The target is a DUF1643 domain-containing protein from Flavobacteriales. Its binding site is made mostly of loops, with a stretch of helix alongside, and mixes a hydrophobic patch with positively charged side chains.

The target sequence: MFENDKGADFSECKKYRYSLQRKWNKKPLLLFIMLNPSTADANIDDPTIKKCIYFSKKWGFGGIMVGNLFAYRSTDPKKLKKITDPQGADNKRFIKKMVAKASTVICAWGNGYGPPPNYLKRLTELHYLKINKDGTPAHPLYLKRSLMYSKY

The starting design, a 64-residue minibinder: MKVTVKQFRELAIEVGVSEELIDQSDEDLEDLIEDRADLSGISVEDFDAEEAEKALEEFMKFVQ

Folding the sequences together gives this model.
């Protein structure tokens, strides 16, 4: 059933965001896996989410889903090192659910956190927009609008 | 006053953004400036040096 759909799934304490989705038609869904969520919520899109929507529409998808290596909500990724459980208890469960719904999965978590971990590689075929000099998949903000995703 | 490509590149260098952004051509940076203004919901004409610096400082928080 198509509808214009916006949403996100948070932990009960609201410190974690496990998923975010934006749907605009019945075409296939694109999953972005980034580092950690910032301020975007059920109805508010930050510049990063808007960029993901731009790419998805350009490539002919009907929506996006957003997951993260770490579900802990922070505007400063350096804080991830200070907390006990930045991933969150349900993060892998939500990633599995989103992977099952997505037709394409793009890794986009930026420098410093390595290539795709084994659990993601085992779940599905992975893609990227650009590989940084350190071998990581680039964050989508400030990437050329003309880029196309590529298979790992 | 709308930020120029020269100003944007200089701000990116001062903020310490990775060379992957700074080393792009003038034409590509003009497109990225327009894109960044649009993502902020403001016109390019209103995307001045102060807005550009703010946007670049926010980007520095991401793992580039």
């Amino acid at each position: 059933m198509f509808e214009n759909d916006k949403g996100a799934d948070f932990s009960e304490c609201k410190k974690y965001r496990y998923s975010l989705q934006r749907k605009w038609n019945k075409k296939p869904l694109l999953l972005f896996i980034m580092l950690n969520p910032s301020t975007a919520d059920a109805n508010i899109d930050d510049p990063t989410i808007k960029k993901c929507i731009y790419f998805s529409k350009k490539w002919g998808f009907g929506g996006i889903m957003v997951g993260n290596l770490f579900a802990y909500r922070s505007t400063d990724p350096k804080k991830l090192k200070k907390i006990t459980d930045p991933q969150g208890a349900d993060n892998k469960r939500f990633i599995k659910k989103m992977v099952a719904k997505a037709s394409t999965v793009i890794c986009a978590w930026g420098n410093g956190y390595g290539p795709p971990p084994n659990y993601l590689k085992r779940l599905t075929e992975l893609h990227y927009l650009k590989i940084n000099k350190d071998g990581t998949p680039a964050h989508p903000l400030y990437l050329k609008r003309s880029l196309m995703y590529s298979k790992y | 006053m709308k930020v120029t490509v020269k100003q944007f590149r200089e701000l990116a260098i001062e903020v310490g953004v990775s060379e992957e952004l700074i080393d792009q051509s003038d034409e590509d940076l003009e497109d990225l400036i327009e894109d960044r203004a649009d993502l902020s919901g403001i016109s390019v004409e209103d995307f001045d040096a102060e807005e550009a610096e703010k946007a670049l400082e926010e980007f520095m928080k991401f793992v580039q």

At the outset, the binder's Leu21, Leu32, Arg36 and Phe59 gather around the target's Tyr142, while acidic binder residues pair with the target's Lys51, Lys133, Lys144 and Arg145. All structures and outcomes here are computational predictions of the interface, not measurements. Each candidate modifies the working design, meaning the best so far, and is compared with it.

The first candidate combines D28P and A55G. The binder's Asp28, in helix 2, forms a salt bridge with the target's Lys144, and Ala55, in helix 3, grazes target Tyr142. The pair is expected to reduce affinity sharply, and no reliable binding arrangement emerges. The lost charge may matter, and both proline and glycine tend to destabilize helices.

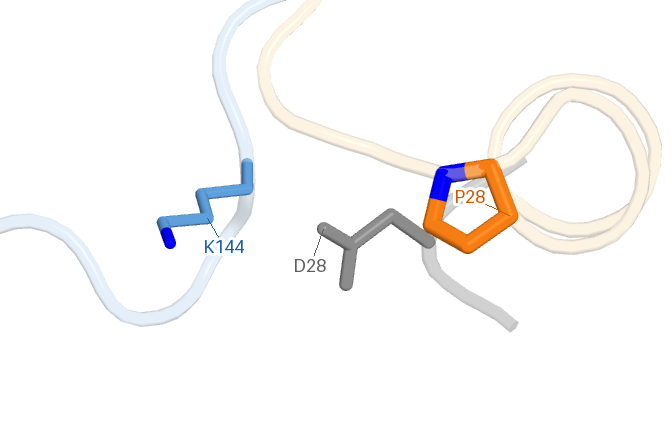
D28P beside target Lys144, with the old side chain in gray, the new one in orange and target residues in blue. The close-ups each come from a single predicted structure, whose polar contacts are dashed; some don't hold up in repeat predictions, and the text doesn't count them.

F62Y adds a hydroxyl to a helix 3 ring that rests against the target's His139. Predicted affinity is essentially unchanged, so the working design stays. The tyrosine lies against target Ser38 and Thr75 instead, apparently an even trade.

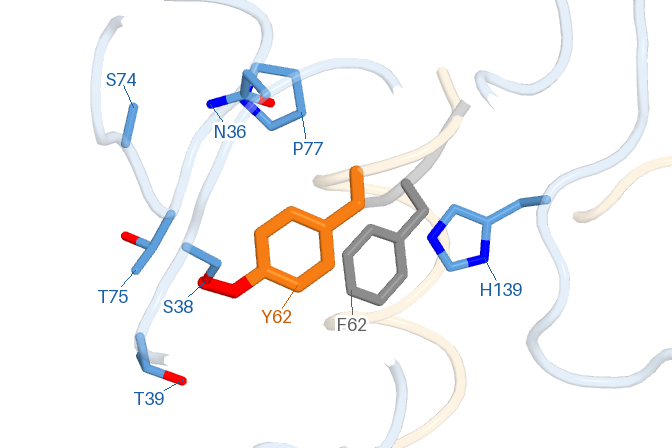
F62Y with target residues including Ser38, Thr75 and His139.

Next come E34D and Q64M. Binder Glu34, in helix 2, brushes the target's Arg145, and the terminal Gln64 just reaches target Asn111. The predicted effect is neutral, and neither is kept. Asp34 has no lasting contact and Met64 still only skims Asn111, suggesting that both positions are peripheral in this design.

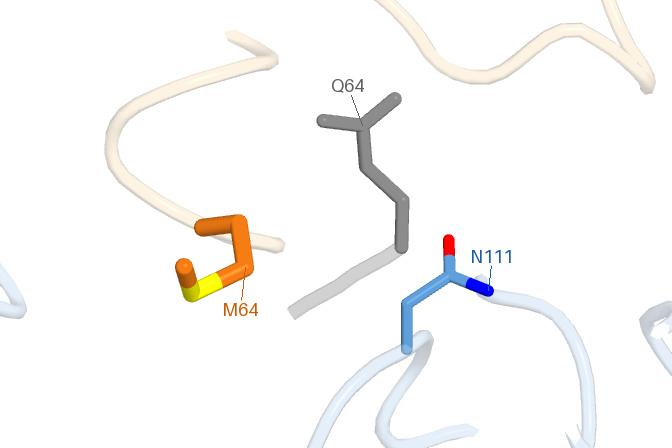
Q64M near target Asn111, with the old binder overlaid on the new pose.

Q24D puts a shorter, charged side chain at a binder loop position in light contact with the target's Tyr142 and Lys144. This candidate is predicted to bind more weakly. Its placement is too uncertain to show why, but an acid near a lysine is evidently no automatic gain.

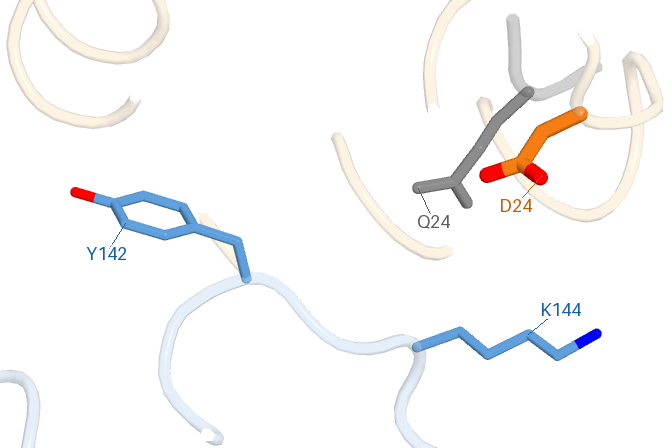
Q24D beside target Tyr142 and Lys144.

L21I and L32H change binder leucines that lean on the target's Tyr142, one from a loop and one from helix 2, with Leu32 also meeting target Leu143. The modelled interaction gets weaker, with no dependable pose. A polar histidine may suit this greasy patch poorly, although isoleucine's different branching could also contribute.

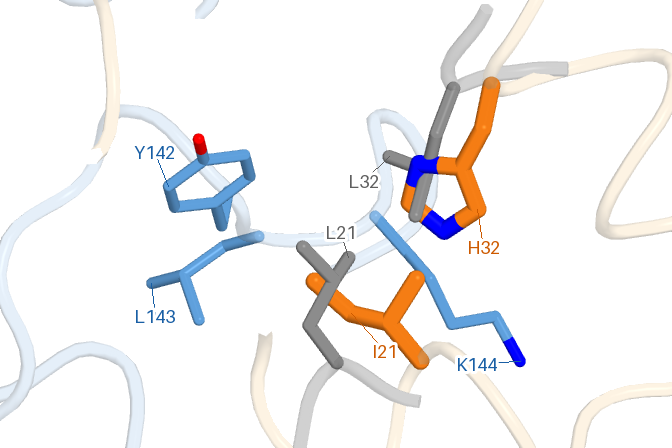
L32H and L21I around target Tyr142, Leu143 and Lys144.

Another candidate pairs F8I with E34D. The binder's Phe8, in helix 1, has only glancing contact with target Tyr142, as Glu34 does with target Arg145. The pair underperforms badly in silico and cannot be placed reliably. Since E34D was tolerated earlier, suspicion falls on losing Phe8, which may support the binder's fold, but F8I is not tested alone.

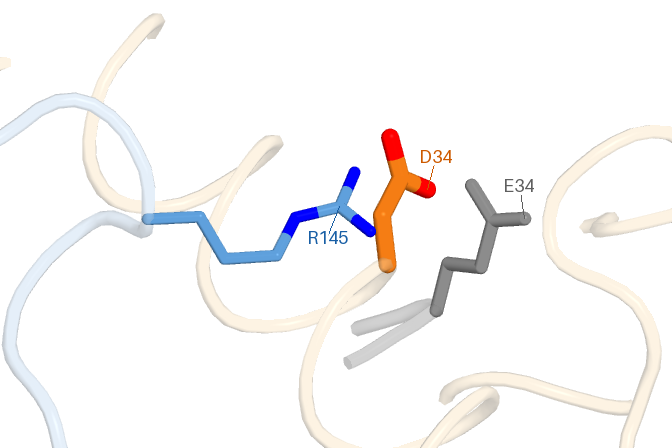
E34D next to target Arg145.

D28M swaps the binder aspartate that pairs with the target's Lys144 for an uncharged, flexible side chain. The predicted effect is negative, and the bound arrangement is uncertain. Methionine is comfortable in helices, so the missing salt bridge is the likelier cause.

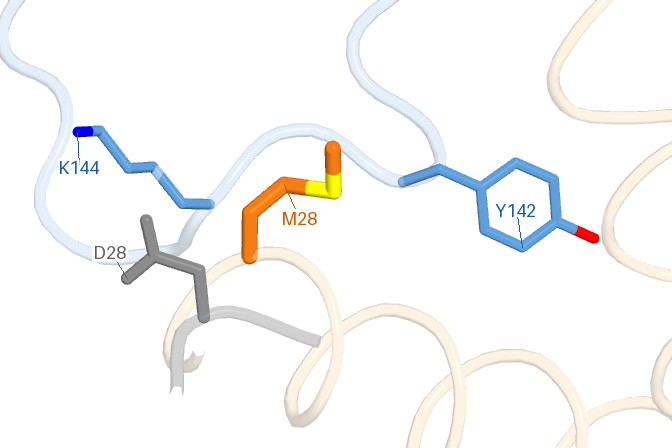
D28M with target Tyr142 and Lys144.

G41L adds a side chain at a binder loop position with no persistent target contact. It is expected to reduce affinity greatly. No trustworthy pose is available to explain this, but glycine allows backbone angles that leucine disfavors, and the turn after helix 2 may need them.

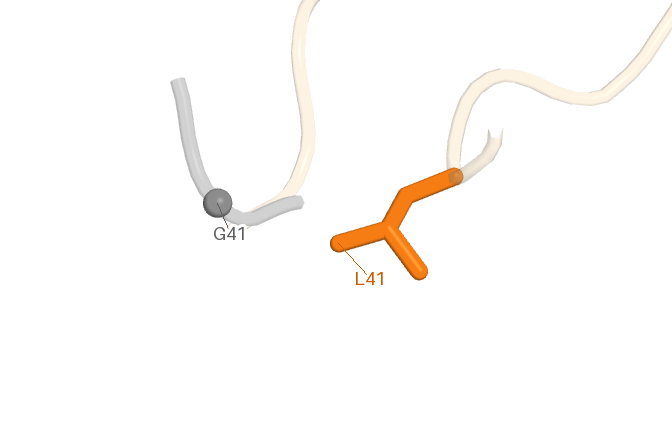
G41L overlaid on the earlier design's pose, with no target residue close enough to draw.

E19K and L39A arrive together. The binder's loop residue Glu19 forms a salt bridge with target Lys133, while Leu39, in helix 2, sits against target Pro47, Lys50 and Lys51. The modelled interaction gets much weaker, leaving no clear pose. Charge repulsion and lost hydrophobic bulk are both plausible causes, and they cannot be separated here.

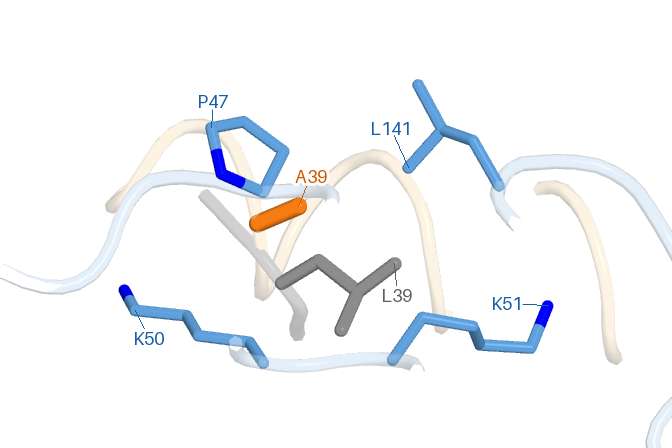
L39A facing target Pro47, Lys50, Lys51 and Leu141.

F8N is coupled with E20R. Binder Phe8 lies at the edge of target Tyr142, and the loop residue Glu20 touches target Asn132 and hydrogen-bonds to the backbone of Lys133. The candidate is predicted to bind far more weakly, in no well-defined position. Asparagine could loosen the binder's core, and arginine may be unwelcome among the target's lysines.

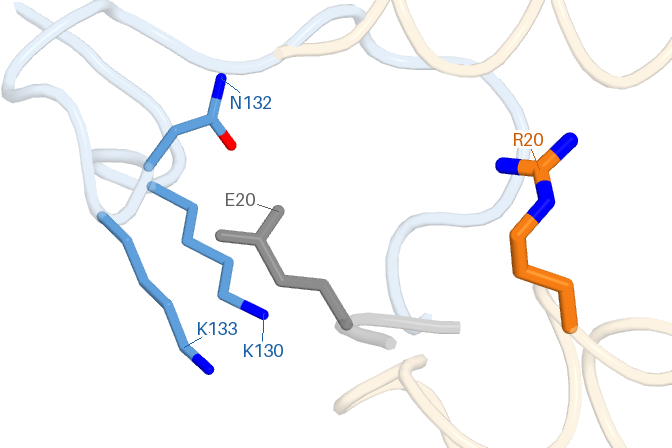
E20R overlaid on the earlier design's pose, near target Lys130, Asn132 and Lys133.

R36F replaces a helix 2 arginine that lies against the target's Pro47 and Tyr142 and hydrogen-bonds to the tyrosine. It is expected to enhance affinity substantially and becomes the working design. Phe36 presses on Tyr142, which also gains contact with binder Val17, while binder Gln24 and Asp31 form hydrogen bonds to the target backbone. Some contacts go, including that of binder Leu39 with target Pro47. A neutral ring probably suits this hydrophobic patch and its positive surroundings better than another positive charge.

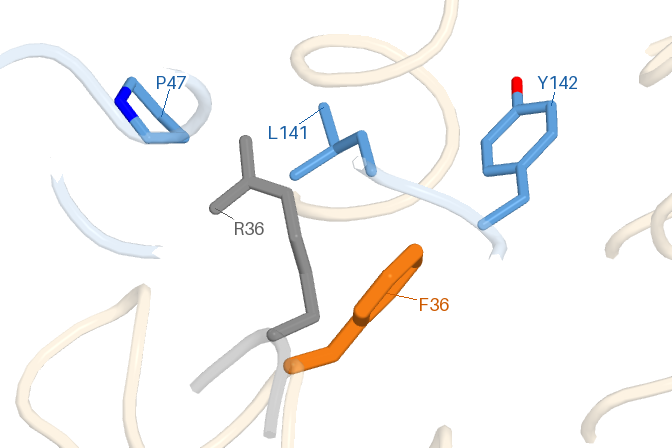
R36F among target Pro47, Leu141 and Tyr142.

With Phe36 in place, L39V shortens the binder residue now resting on the target's Lys50 and Lys51. The predicted effect is strongly negative. Valine meets target Pro47, Leu141 and Tyr142 instead, and binder Glu19 loses its salt bridge to target Lys133. The shorter side chain seems to shift the binder into a poorer position.

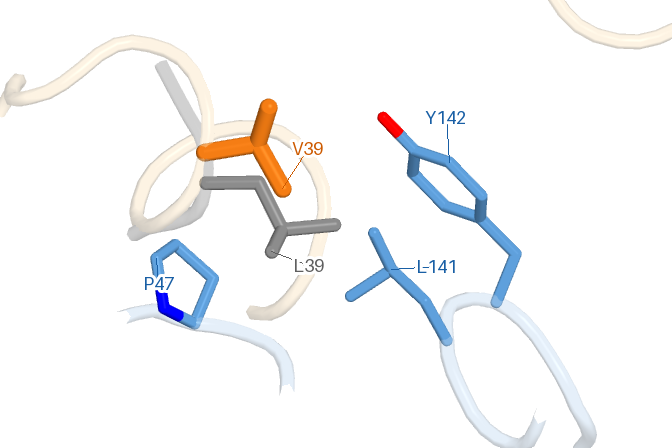
L39V with target Pro47, Leu141 and Tyr142, the old binder overlaid on the new pose.

M60A and F62Y both alter helix 3. Binder Met60 hardly reaches target Tyr142, while Phe62 now nestles against target Ser38, Asp46, Pro47 and Leu141. This candidate is predicted to bind more tightly, and both replacements are carried forward. Tyr62 keeps those neighbors and adds a hydrogen bond to target Thr39, whereas Ala60 remains marginal. That bond may help, but F62Y alone was neutral in the starting design, so the gain could reflect Ala60, the ring's new surroundings or both.

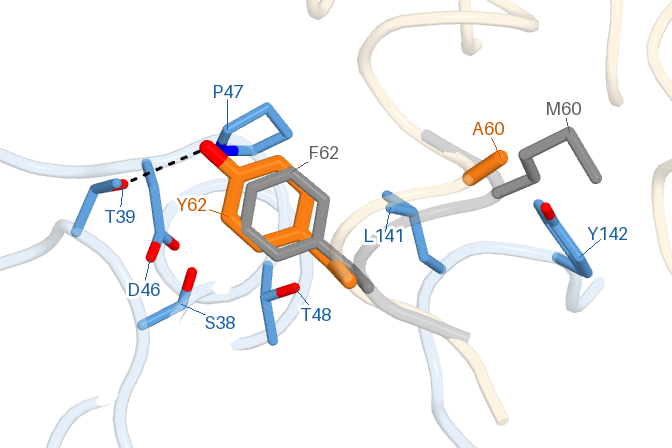
F62Y and M60A with target residues including Ser38, Thr39, Asp46, Pro47 and Tyr142.

L39F enlarges the binder leucine lying along the target's Lys50 and Lys51. It underperforms in silico and is set aside. The ring additionally reaches target Pro47 and Leu141, but binder Phe59 and Tyr62 lose their hold on Leu141. It may be displacing useful contacts as it makes its own.

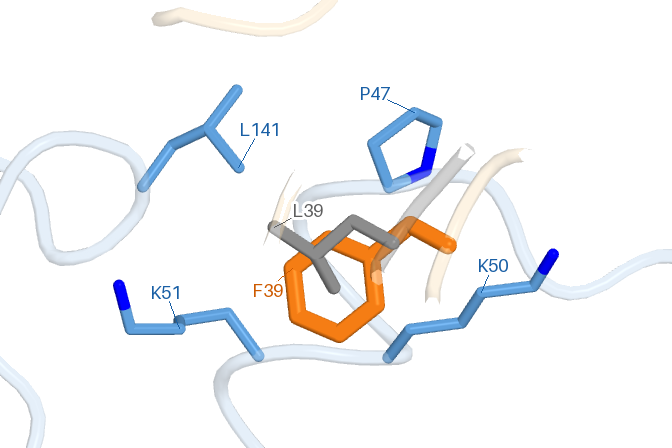
L39F against target Pro47, Lys50, Lys51 and Leu141.

The next candidate joins L39F to L21E, changing both the leucine on target Lys50 and Lys51 and the loop leucine on target Tyr142. The modelled interaction gets stronger, and this pair enters the working design. Glu21 still lies on Tyr142, Phe39 covers target Pro47 and the lysines without engaging Leu141, and binder Glu20 regains its hydrogen bond to the backbone of target Lys133. Only L21E distinguishes this from the previous candidate, so it makes the difference when Phe39 is present. Glutamate may preserve packing through its methylene groups while complementing the site's positive charge.

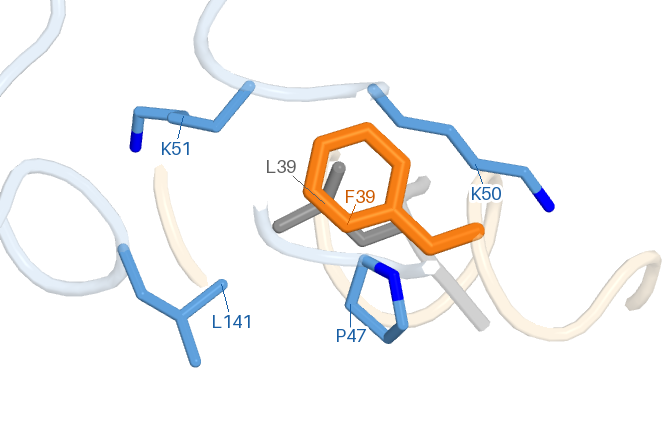
L39F in the paired candidate, with target Pro47, Lys50, Lys51 and Leu141.

V17S puts a small polar residue in place of a binder loop valine that contacts the target's Tyr142. It is expected to reduce affinity. Serine hydrogen-bonds to the tyrosine, and binder Val63 loses contact with target Leu141. The new bond apparently fails to repay the lost nonpolar packing.

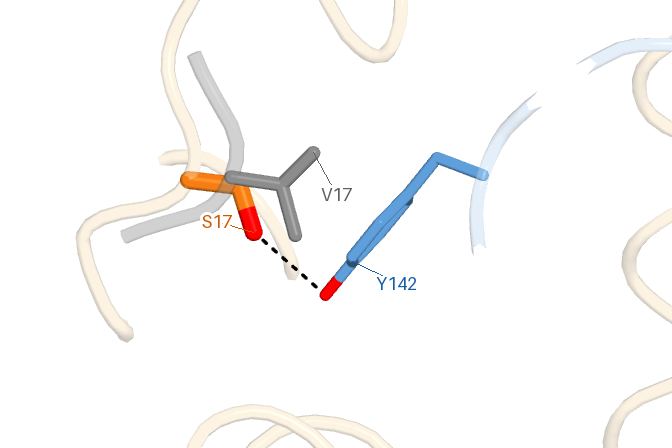
V17S beside target Tyr142.

E21F and V63Y introduce aromatic rings at two binder loop positions. Glu21 touches target Tyr142, and Val63 fits against target His139, Leu141 and Tyr142. The candidate is predicted to bind much more weakly. Both rings keep the same partners, but binder Glu20 lets go of target Lys133, and binder Phe36 of target Leu141. Crowding or the lost negative charge could be responsible, and neither replacement can be singled out.

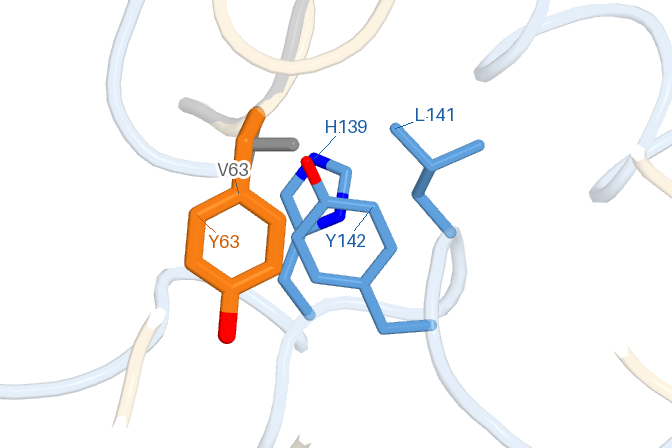
V63Y with target His139, Leu141 and Tyr142.

E20I replaces the binder glutamate that rests on the target's Asn132 and Lys133 and hydrogen-bonds to the latter's backbone. The modelled interaction gets far weaker. Isoleucine settles against target Asn111, Asn132 and Asp134, while binder Phe39 and Tyr62 lose backbone hydrogen bonds to target Lys50 and His139. Removing a polar anchor probably lets the whole binder shift.

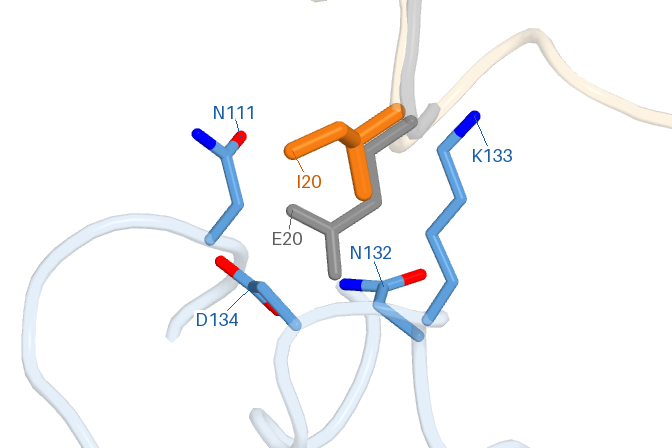
E20I near target Asn111, Asn132, Lys133 and Asp134, with the old binder overlaid on the new pose.

The best design overall carries L21E, R36F, L39F, M60A and F62Y. It is predicted to bind far more tightly than the starting design, with a confidently modelled interface.

Its sequence: MKVTVKQFRELAIEVGVSEEEIDQSDEDLEDLIEDFADFSGISVEDFDAEEAEKALEEFAKYVQ

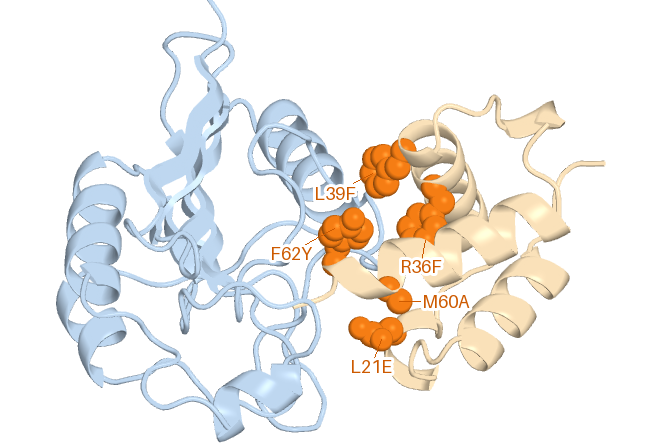
The final complex, with the target in pale blue, the binder in pale orange and the changed side chains as orange spheres.

The predictions favor a binder that surrounds the target's Leu141 and Tyr142 with well-fitted nonpolar side chains. Phenylalanine at binder position 36 is the clearest single gain, supported by Val17, Leu32 and Val63. Nearby, binder Tyr62 covers target Ser38, Asp46 and Pro47. Binder position 39 appears to need enough hydrophobic reach to meet target Lys50 and Lys51, though phenylalanine beats leucine there only alongside Glu21.

Around that center, the models prefer acidic and polar binder residues: Glu20 and Gln24 for hydrogen bonds to the target backbone, and Asp28, Asp31, Glu34 and Asp35 facing the target's Lys144, Arg145 and Lys51. They argue against adding positive charge, trading nonpolar packing on Tyr142 for a small polar group, or assuming that a bigger ring will fit better. They also favor keeping the binder's Gly41, and probably Phe8, which have little direct contact with the target but may hold the binder in shape.